# Tuning a minibinder against thioredoxin

A tryptophan, with its broad, flat indole ring, sits in a loop just before the first active-site cysteine of our target, a eukaryotic thioredoxin. Nearby lie a methionine-bearing loop and a strongly acidic helix.

Target sequence: MLSVATKEEFDSIIAETKTLIVVDFFATWCGPCRAIAPELERWSKAYEGEVLFLKIDVDENEDAAEEADISAMPSFHFYKNGEKIDEVVGANKDVIEGKIKELK

The binder has 86 residues and meets this surface with two helices.

Starting design: SIITIKRIITRKKLKKTRRRIRFIRARRRQAKILLREVRQDEGGISEEERQREIEIIQRYIRKLNAQEKVALRQARAYFLLLIALA

Predicted structure:
Amino acid sequence: MLSVATKEEFDSIIAETKTLIVVDFFATWCGPCRAIAPELERWSKAYEGEVLFLKIDVDENEDAAEEADISAMPSFHFYKNGEKIDEVVGANKDVIEGKIKELK
Amino acid sequence: SIITIKRIITRKKLKKTRRRIRFIRARRRQAKILLREVRQDEGGISEEERQREIEIIQRYIRKLNAQEKVALRQARAYFLLLIALA
């Protein structure tokens, strides 16, 4: 699962990737963010080649988090073909995986 | 004109700084919610783990408070510059 530290790197990956991208906006002080992280890691392996999983620490990559208008963590943004196509706010595993299966 | 270009740049900087302040405030609100939840004994963690979580969140809130103070001063400075350039 790829950590993205700069907005420039984030924008580049979004523009270059044709498959579904799932972006986990998290913070290290956020308990629910830590609790769902193992599930995201499992999904990253399970959907390898079909879905690219990114994680953004909102305190490390503030510019990306600001532009994404992140107000609660964790937040999951879904990109395809350079465009944001959906989002989920909160650590709801069933909702997130449902979106992955629908949008991939 | 040089003054017109400086006003445009200063307006963009003020707008970015105001977005940053909103972002700081949103994260502080969530940190305070999480702090309340940890204090209310959500179960499944030891007292030592709970105290550690409380300290992490409190340190982060103090960091956010300091960041907001700096950003507010910066926003005020840009606003005053816009007035001076008028």

Every structure and outcome here is computed; none comes from a laboratory measurement. Each mutant is built on, and compared with, the current lead, meaning the best design so far. All mutations are in the binder.

## Gln67Lys

Gln67, on helix 2, only grazes target Glu62. Does Gln67Lys impair binding?

Prediction: No, it improves the modelled binding. Lys67 forms a salt bridge with Glu62, and binder Arg20 gains one with target Asp63. Positive charge probably suits this acidic helix. The mutant becomes the current lead.

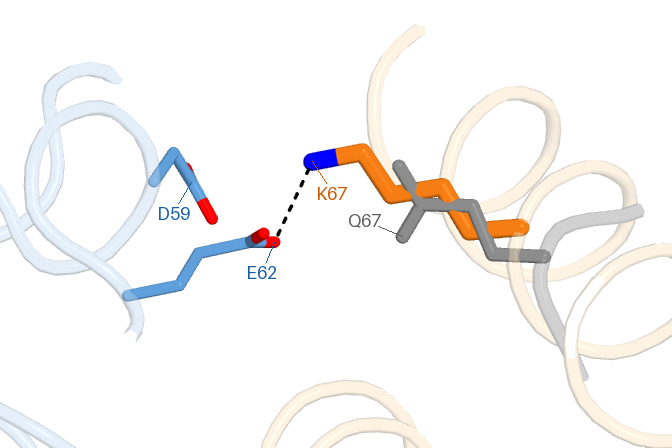
Gln67Lys near target Asp59 and Glu62, with the old side chain gray, the new one orange and target residues blue. Each close-up shows one of several predicted models, with close polar atoms joined by dashes; only those that persist from model to model count as bonds in the text.

## Lys16Arg

Lys16, on helix 1, lightly brushes target Asp63. Is Lys16Arg predicted to improve on the current lead?

Prediction: No, they are roughly equal. Arg16 makes a salt bridge with Asp63, but an ion pair at the rim may add little. Lysine stays.

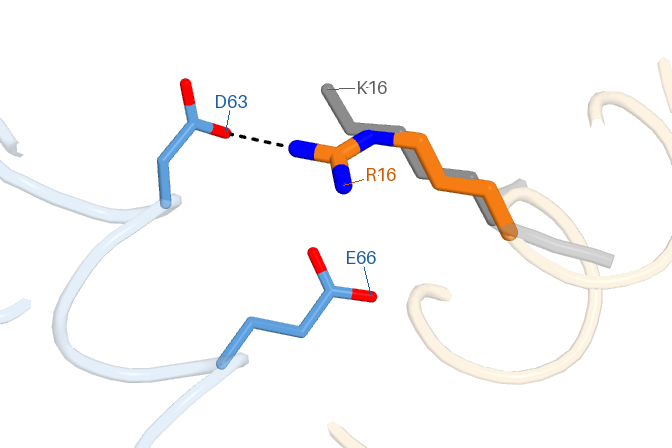
Lys16Arg beside target Asp63 and Glu66.

## Glu53Arg

Glu53, on helix 2, forms a salt bridge with target Arg34. Is Glu53Arg harmful or helpful to the complex?

Prediction: Harmful. The mutant cannot be placed reliably on the target, so its contacts are unknown. Reversing the charge plausibly turns attraction into repulsion, and glutamate stays.

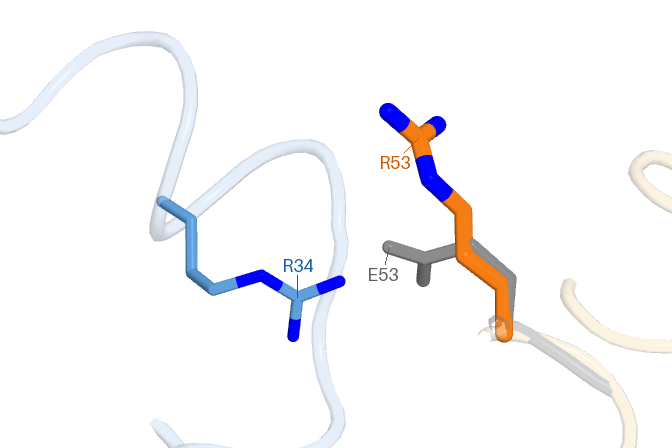
Glu53Arg laid onto the earlier design's pose, with target Arg34.

## Phe23Leu

Phe23, on helix 1, rests against target Glu66 and Asp69. Does Phe23Leu compromise binding relative to the current lead?

Prediction: No, it is a large computed improvement, and it is carried forward. Leu23 keeps both partners and adds target Ser71. Binder Arg19 and Arg22 gain salt bridges to target Asp69, and Arg19 hydrogen-bonds to the backbone of target Glu67, while binder Arg20 loses its bridges to target Glu62 and Asp63. A smaller, nonaromatic side chain may let helix 1 settle better against the loop.

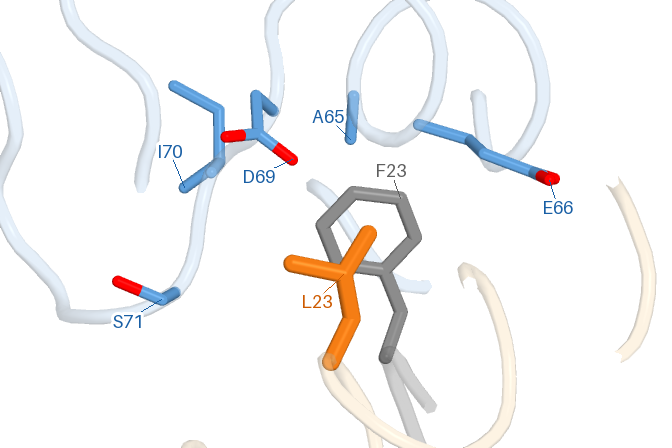
Phe23Leu among target Ala65, Glu66, Asp69, Ile70 and Ser71.

## Gln30His

Gln30, on helix 1, lies against target Ala72 and Met73 and hydrogen-bonds to the Met73 backbone. Does Gln30His impair binding?

Prediction: Yes, modelled binding is impaired. His30 keeps those contacts, but binder Arg22, Ala26 and Arg27 lose theirs with target Asp69, Ser71 and Met73, respectively. The rigid ring may hold its place at its neighbours' expense. Glutamine stays.

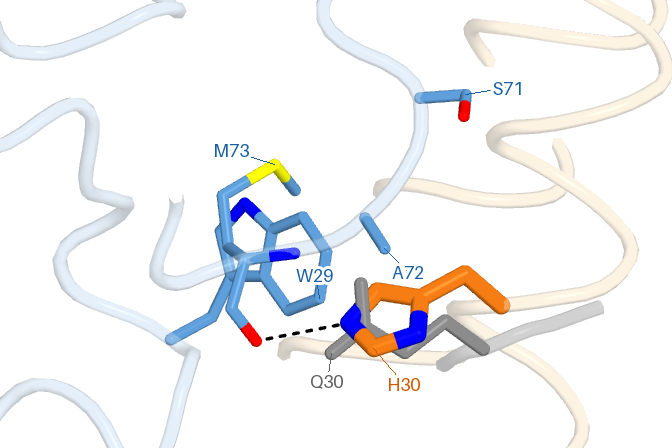
Gln30His with target Trp29, Ser71, Ala72 and Met73.

## Ala31Gln

Ala31, on helix 1, sits against the target's tryptophan, Trp29. Would Ala31Gln be an improvement on the current lead?

Prediction: No, a large step backward, and it is dropped. No trustworthy arrangement of the complex emerges. The space beside the indole probably fits a methyl group but not a long, polar side chain.

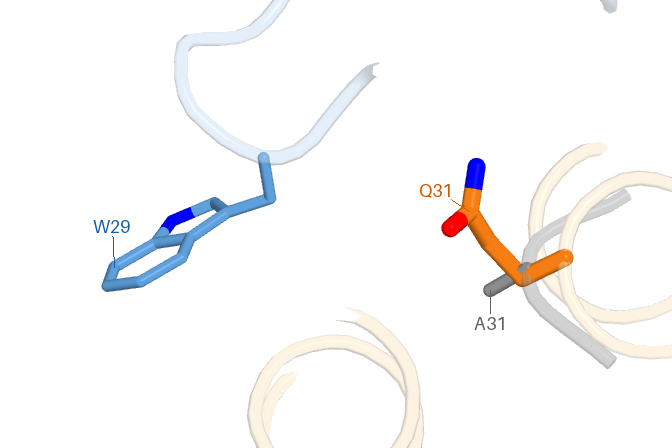
Ala31Gln beside target Trp29.

## Ala26Thr/Leu34Val

On helix 1, Ala26 touches target Ser71, while Leu34 covers target Trp29, Cys30 and Pro32. Is Ala26Thr/Leu34Val harmful or helpful?

Prediction: Very harmful, so neither mutation is kept. Thr26 has no stable contact, Val34 misses Pro32, and the binder shifts, with its Arg19 and Arg20 finding new acidic partners. Both new residues are beta-branched, which helices tend to disfavor, but the blame cannot be divided between them.

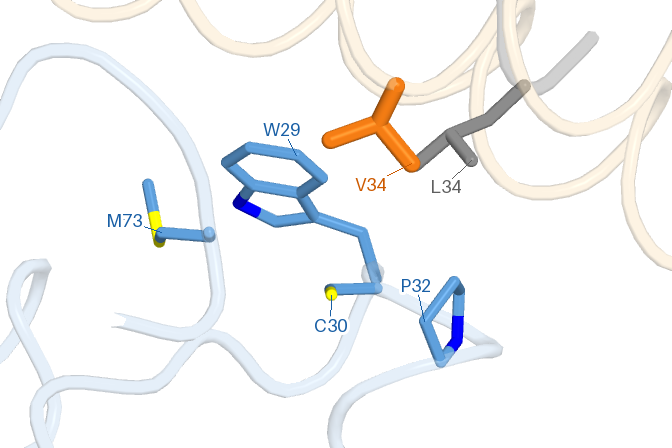
Leu34Val with target Trp29, Cys30, Pro32 and Met73.

## Leu23His

Leu23 nestles against target Glu66, Asp69 and Ser71. Does Leu23His compromise binding?

Prediction: Yes, predicted binding suffers badly. His23 hydrogen-bonds to Asp69 but loses Ser71. Despite some new contacts elsewhere, binder Arg19 and Arg22 lose their bridges to Asp69, and binder Arg27 its hydrogen bond to the backbone of target Ile70. As with phenylalanine, a flat ring seems to fit less well than leucine, which stays.

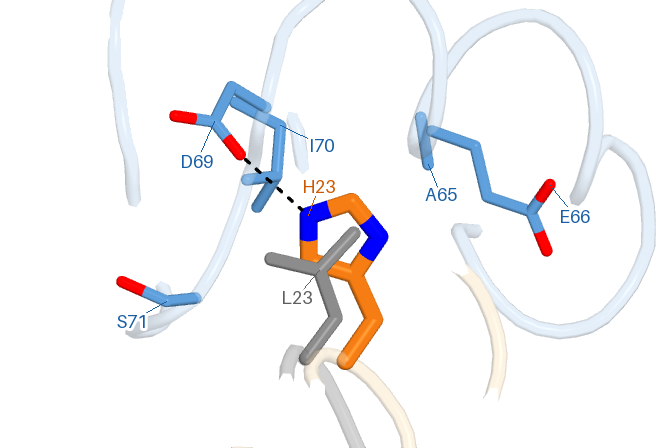
Leu23His among target Ala65, Glu66, Asp69, Ile70 and Ser71.

## Arg20Gly/Leu34Ser

On helix 1, Arg20 forms a salt bridge with target Glu66, and Leu34 spans target Trp29, Cys30 and Pro32. Does Arg20Gly/Leu34Ser impair binding?

Prediction: Yes, computed binding is severely impaired, and the pair is discarded. Gly20 makes no lasting contact, and Ser34 reaches only Trp29. Lost charge, lost hydrophobic cover and glycine's tendency to loosen helices could all contribute.

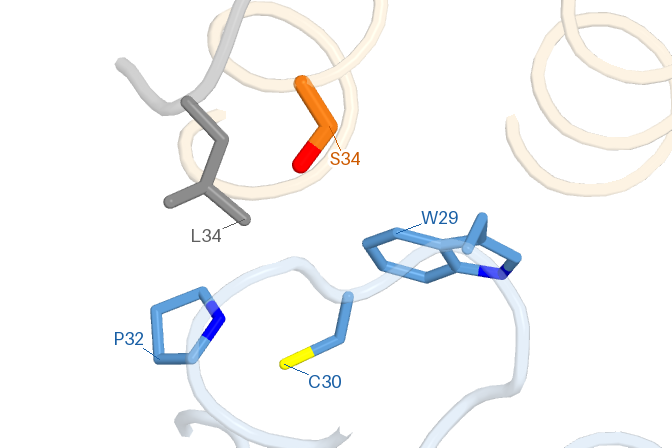
Leu34Ser with target Trp29, Cys30 and Pro32.

## Lys16Ser

In the current lead, Lys16 just reaches target Glu66. Is Lys16Ser predicted to be an improvement?

Prediction: No, a step backward, so lysine remains. Ser16 also grazes Glu66, and the contacts do not explain the result. Since arginine is tolerated here, positive charge may help through longer-range attraction to the acidic helix.

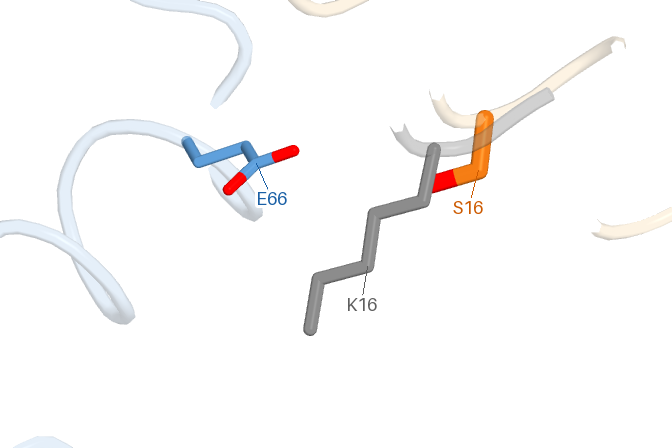
Lys16Ser near target Glu66.

## Gln30Ser

Gln30 touches target Ala72 and Met73, with a hydrogen bond to the latter's backbone. Is Gln30Ser harmful or helpful to the complex?

Prediction: Very harmful. Ser30 merely skims target Ser71 and Ala72, the hydrogen bond disappears, and binder Arg22, Ala26 and Arg27 again lose contacts. Serine is polar but apparently too short. Glutamine is retained.

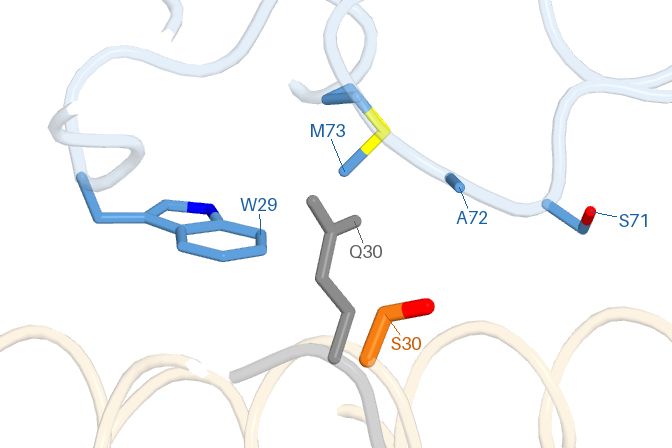
Gln30Ser with target Trp29, Ser71, Ala72 and Met73.

## Arg22His

Arg22, on helix 1, makes a salt bridge with target Asp69. Does Arg22His compromise binding relative to the current lead?

Prediction: Yes, binding is expected to weaken, and arginine stays. His22 finds no steady partner. Binder Arg19 also loses its hydrogen bond to the backbone of target Glu67, and binder Arg27 its contact with target Met73. These indirect losses may matter more than the bridge itself.

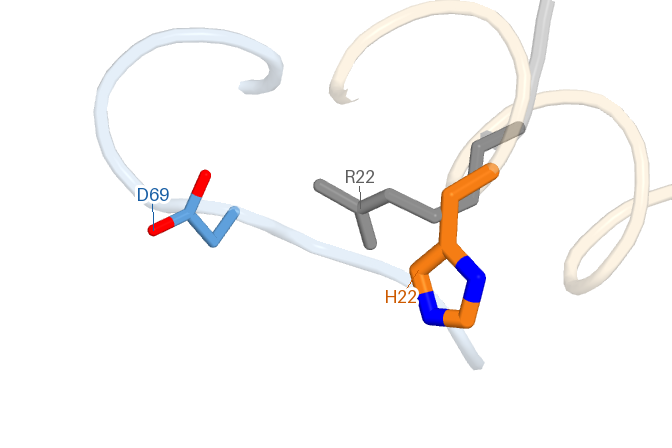
Arg22His beside target Asp69.

## Tyr60Ala/Ile83Leu

On helix 2, Tyr60 leans on target Trp29 and Asp59 and hydrogen-bonds to Asp59, while Ile83 has no regular contact with the target. Does Tyr60Ala/Ile83Leu impair binding?

Prediction: No, it greatly improves predicted binding, and both mutations join the current lead. Ala60 touches only Trp29, and Leu83 stays out of the interface. Removing the bulky ring may ease crowding around the tryptophan, although neither mutation is tested alone, so neither can claim the gain.

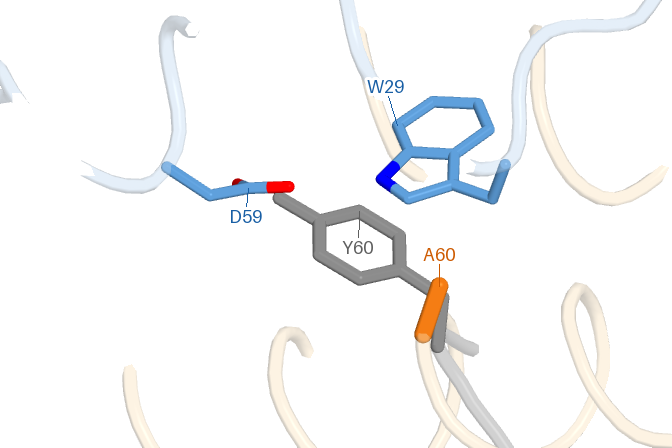
Tyr60Ala with target Trp29 and Asp59.

## Arg22Gln

Arg22 still pairs with target Asp69. Would Arg22Gln improve on the current lead?

Prediction: No, it comes out roughly equal, and the lead is unchanged. Gln22 has no persistent target contact, so the salt bridge looks dispensable here. Histidine's penalty may reflect its ring shape, its weaker helix preference or the different lead it is tested in.

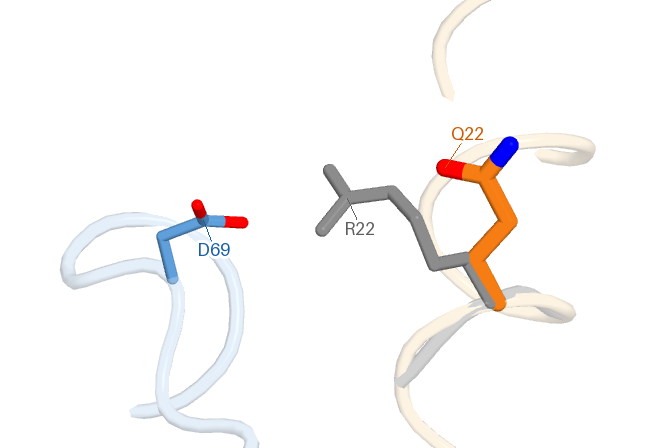
Arg22Gln beside target Asp69.

## Ala60Val

Ala60 sets its methyl group against target Trp29. Is Ala60Val harmful or helpful?

Prediction: Harmful. Val60 still touches Trp29, but binder Ile56 no longer does, and binder Lys16 parts from target Glu66. The extra bulk probably props the binder away from the surface. Alanine stays.

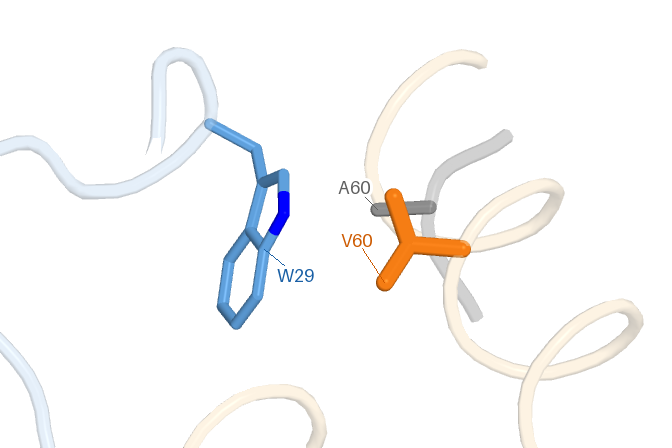
Ala60Val beside target Trp29.

## Arg20Phe/Glu53Ala

Arg20 lies along target Glu66 and forms a salt bridge with it, while Glu53 pairs with target Arg34. Does Arg20Phe/Glu53Ala compromise binding?

Prediction: Yes, it compromises modelled binding and is not kept. Phe20 still touches Glu66, but neither new residue can form a salt bridge, and Ala53 has no stable contact. Either lost charge, or both, could be responsible.

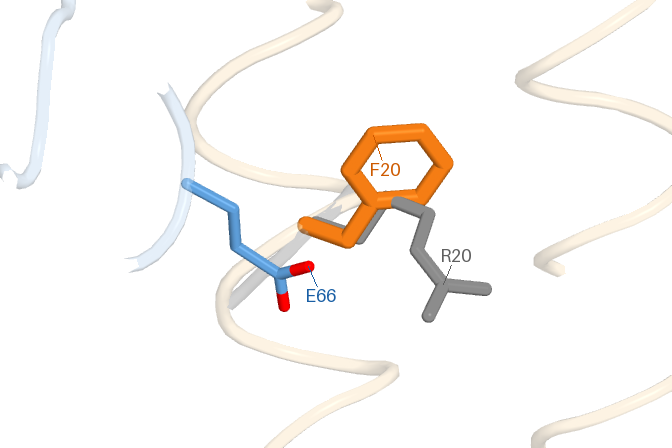
Arg20Phe beside target Glu66.

## Glu53Asp

Glu53 offers its carboxylate to target Arg34. Does Glu53Asp impair binding?

Prediction: No; computed binding is left intact, and the lead stays as it is. Asp53 preserves the salt bridge. Taken with the arginine and alanine mutants, this suggests that negative charge matters more here than length.

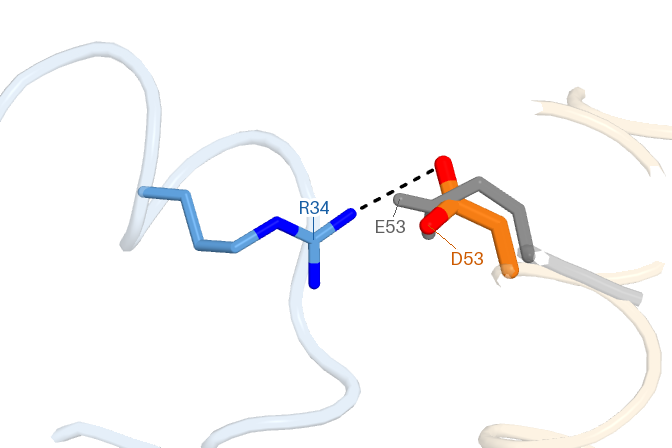
Glu53Asp beside target Arg34.

## Phe23Leu/Tyr60Ala/Gln67Lys/Ile83Leu

The best design overall carries these four mutations. It is predicted to be far better than the starting design, and its interface is modelled with confidence.

Final design: SIITIKRIITRKKLKKTRRRIRLIRARRRQAKILLREVRQDEGGISEEERQREIEIIQRAIRKLNAKEKVALRQARAYFLLLLALA

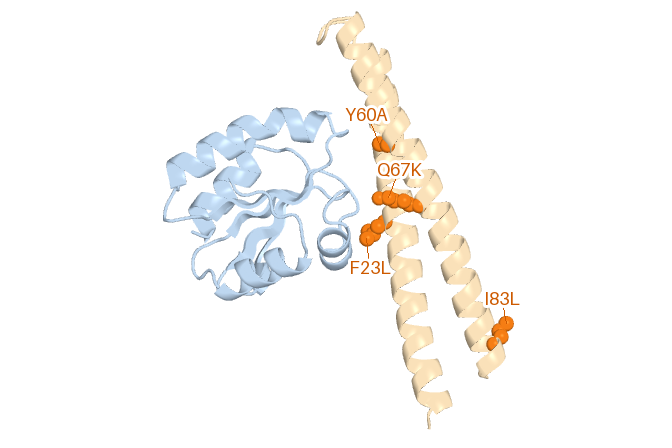
The whole final complex, with the target pale blue, the binder pale orange and the side chains of Phe23Leu/Tyr60Ala/Gln67Lys/Ile83Leu as orange spheres.

## What this thioredoxin wants from a binder

Around target Trp29, the predictions favor a nonpolar cradle with room for the ring: binder Ala31 and Ala60, flanked by Ile56 and by Leu34, which also reaches target Cys30 and Pro32. Enlarging either alanine fares worse. Shortening Leu34 looks risky too, though it is only tested alongside other mutations.

Along the target loop from Asp69 to Met73, they favor leucine over a ring at binder position 23, and glutamine over histidine or serine at position 30. Binder Gln30 and Arg27 hydrogen-bond to the loop's backbone, while the small Ala26 sits against target Ser71.

At the edges, they favor complementary charge: basic residues at binder positions 16, 19, 20 and 67 facing the acidic helix, and glutamate or aspartate at position 53 facing target Arg34. Position 22 accepts glutamine in place of arginine, though histidine does poorly.

The predictions argue against crowding the tryptophan, putting a positive charge opposite target Arg34, and judging a mutation by its own hydrogen bond or salt bridge without checking what its neighbours lose.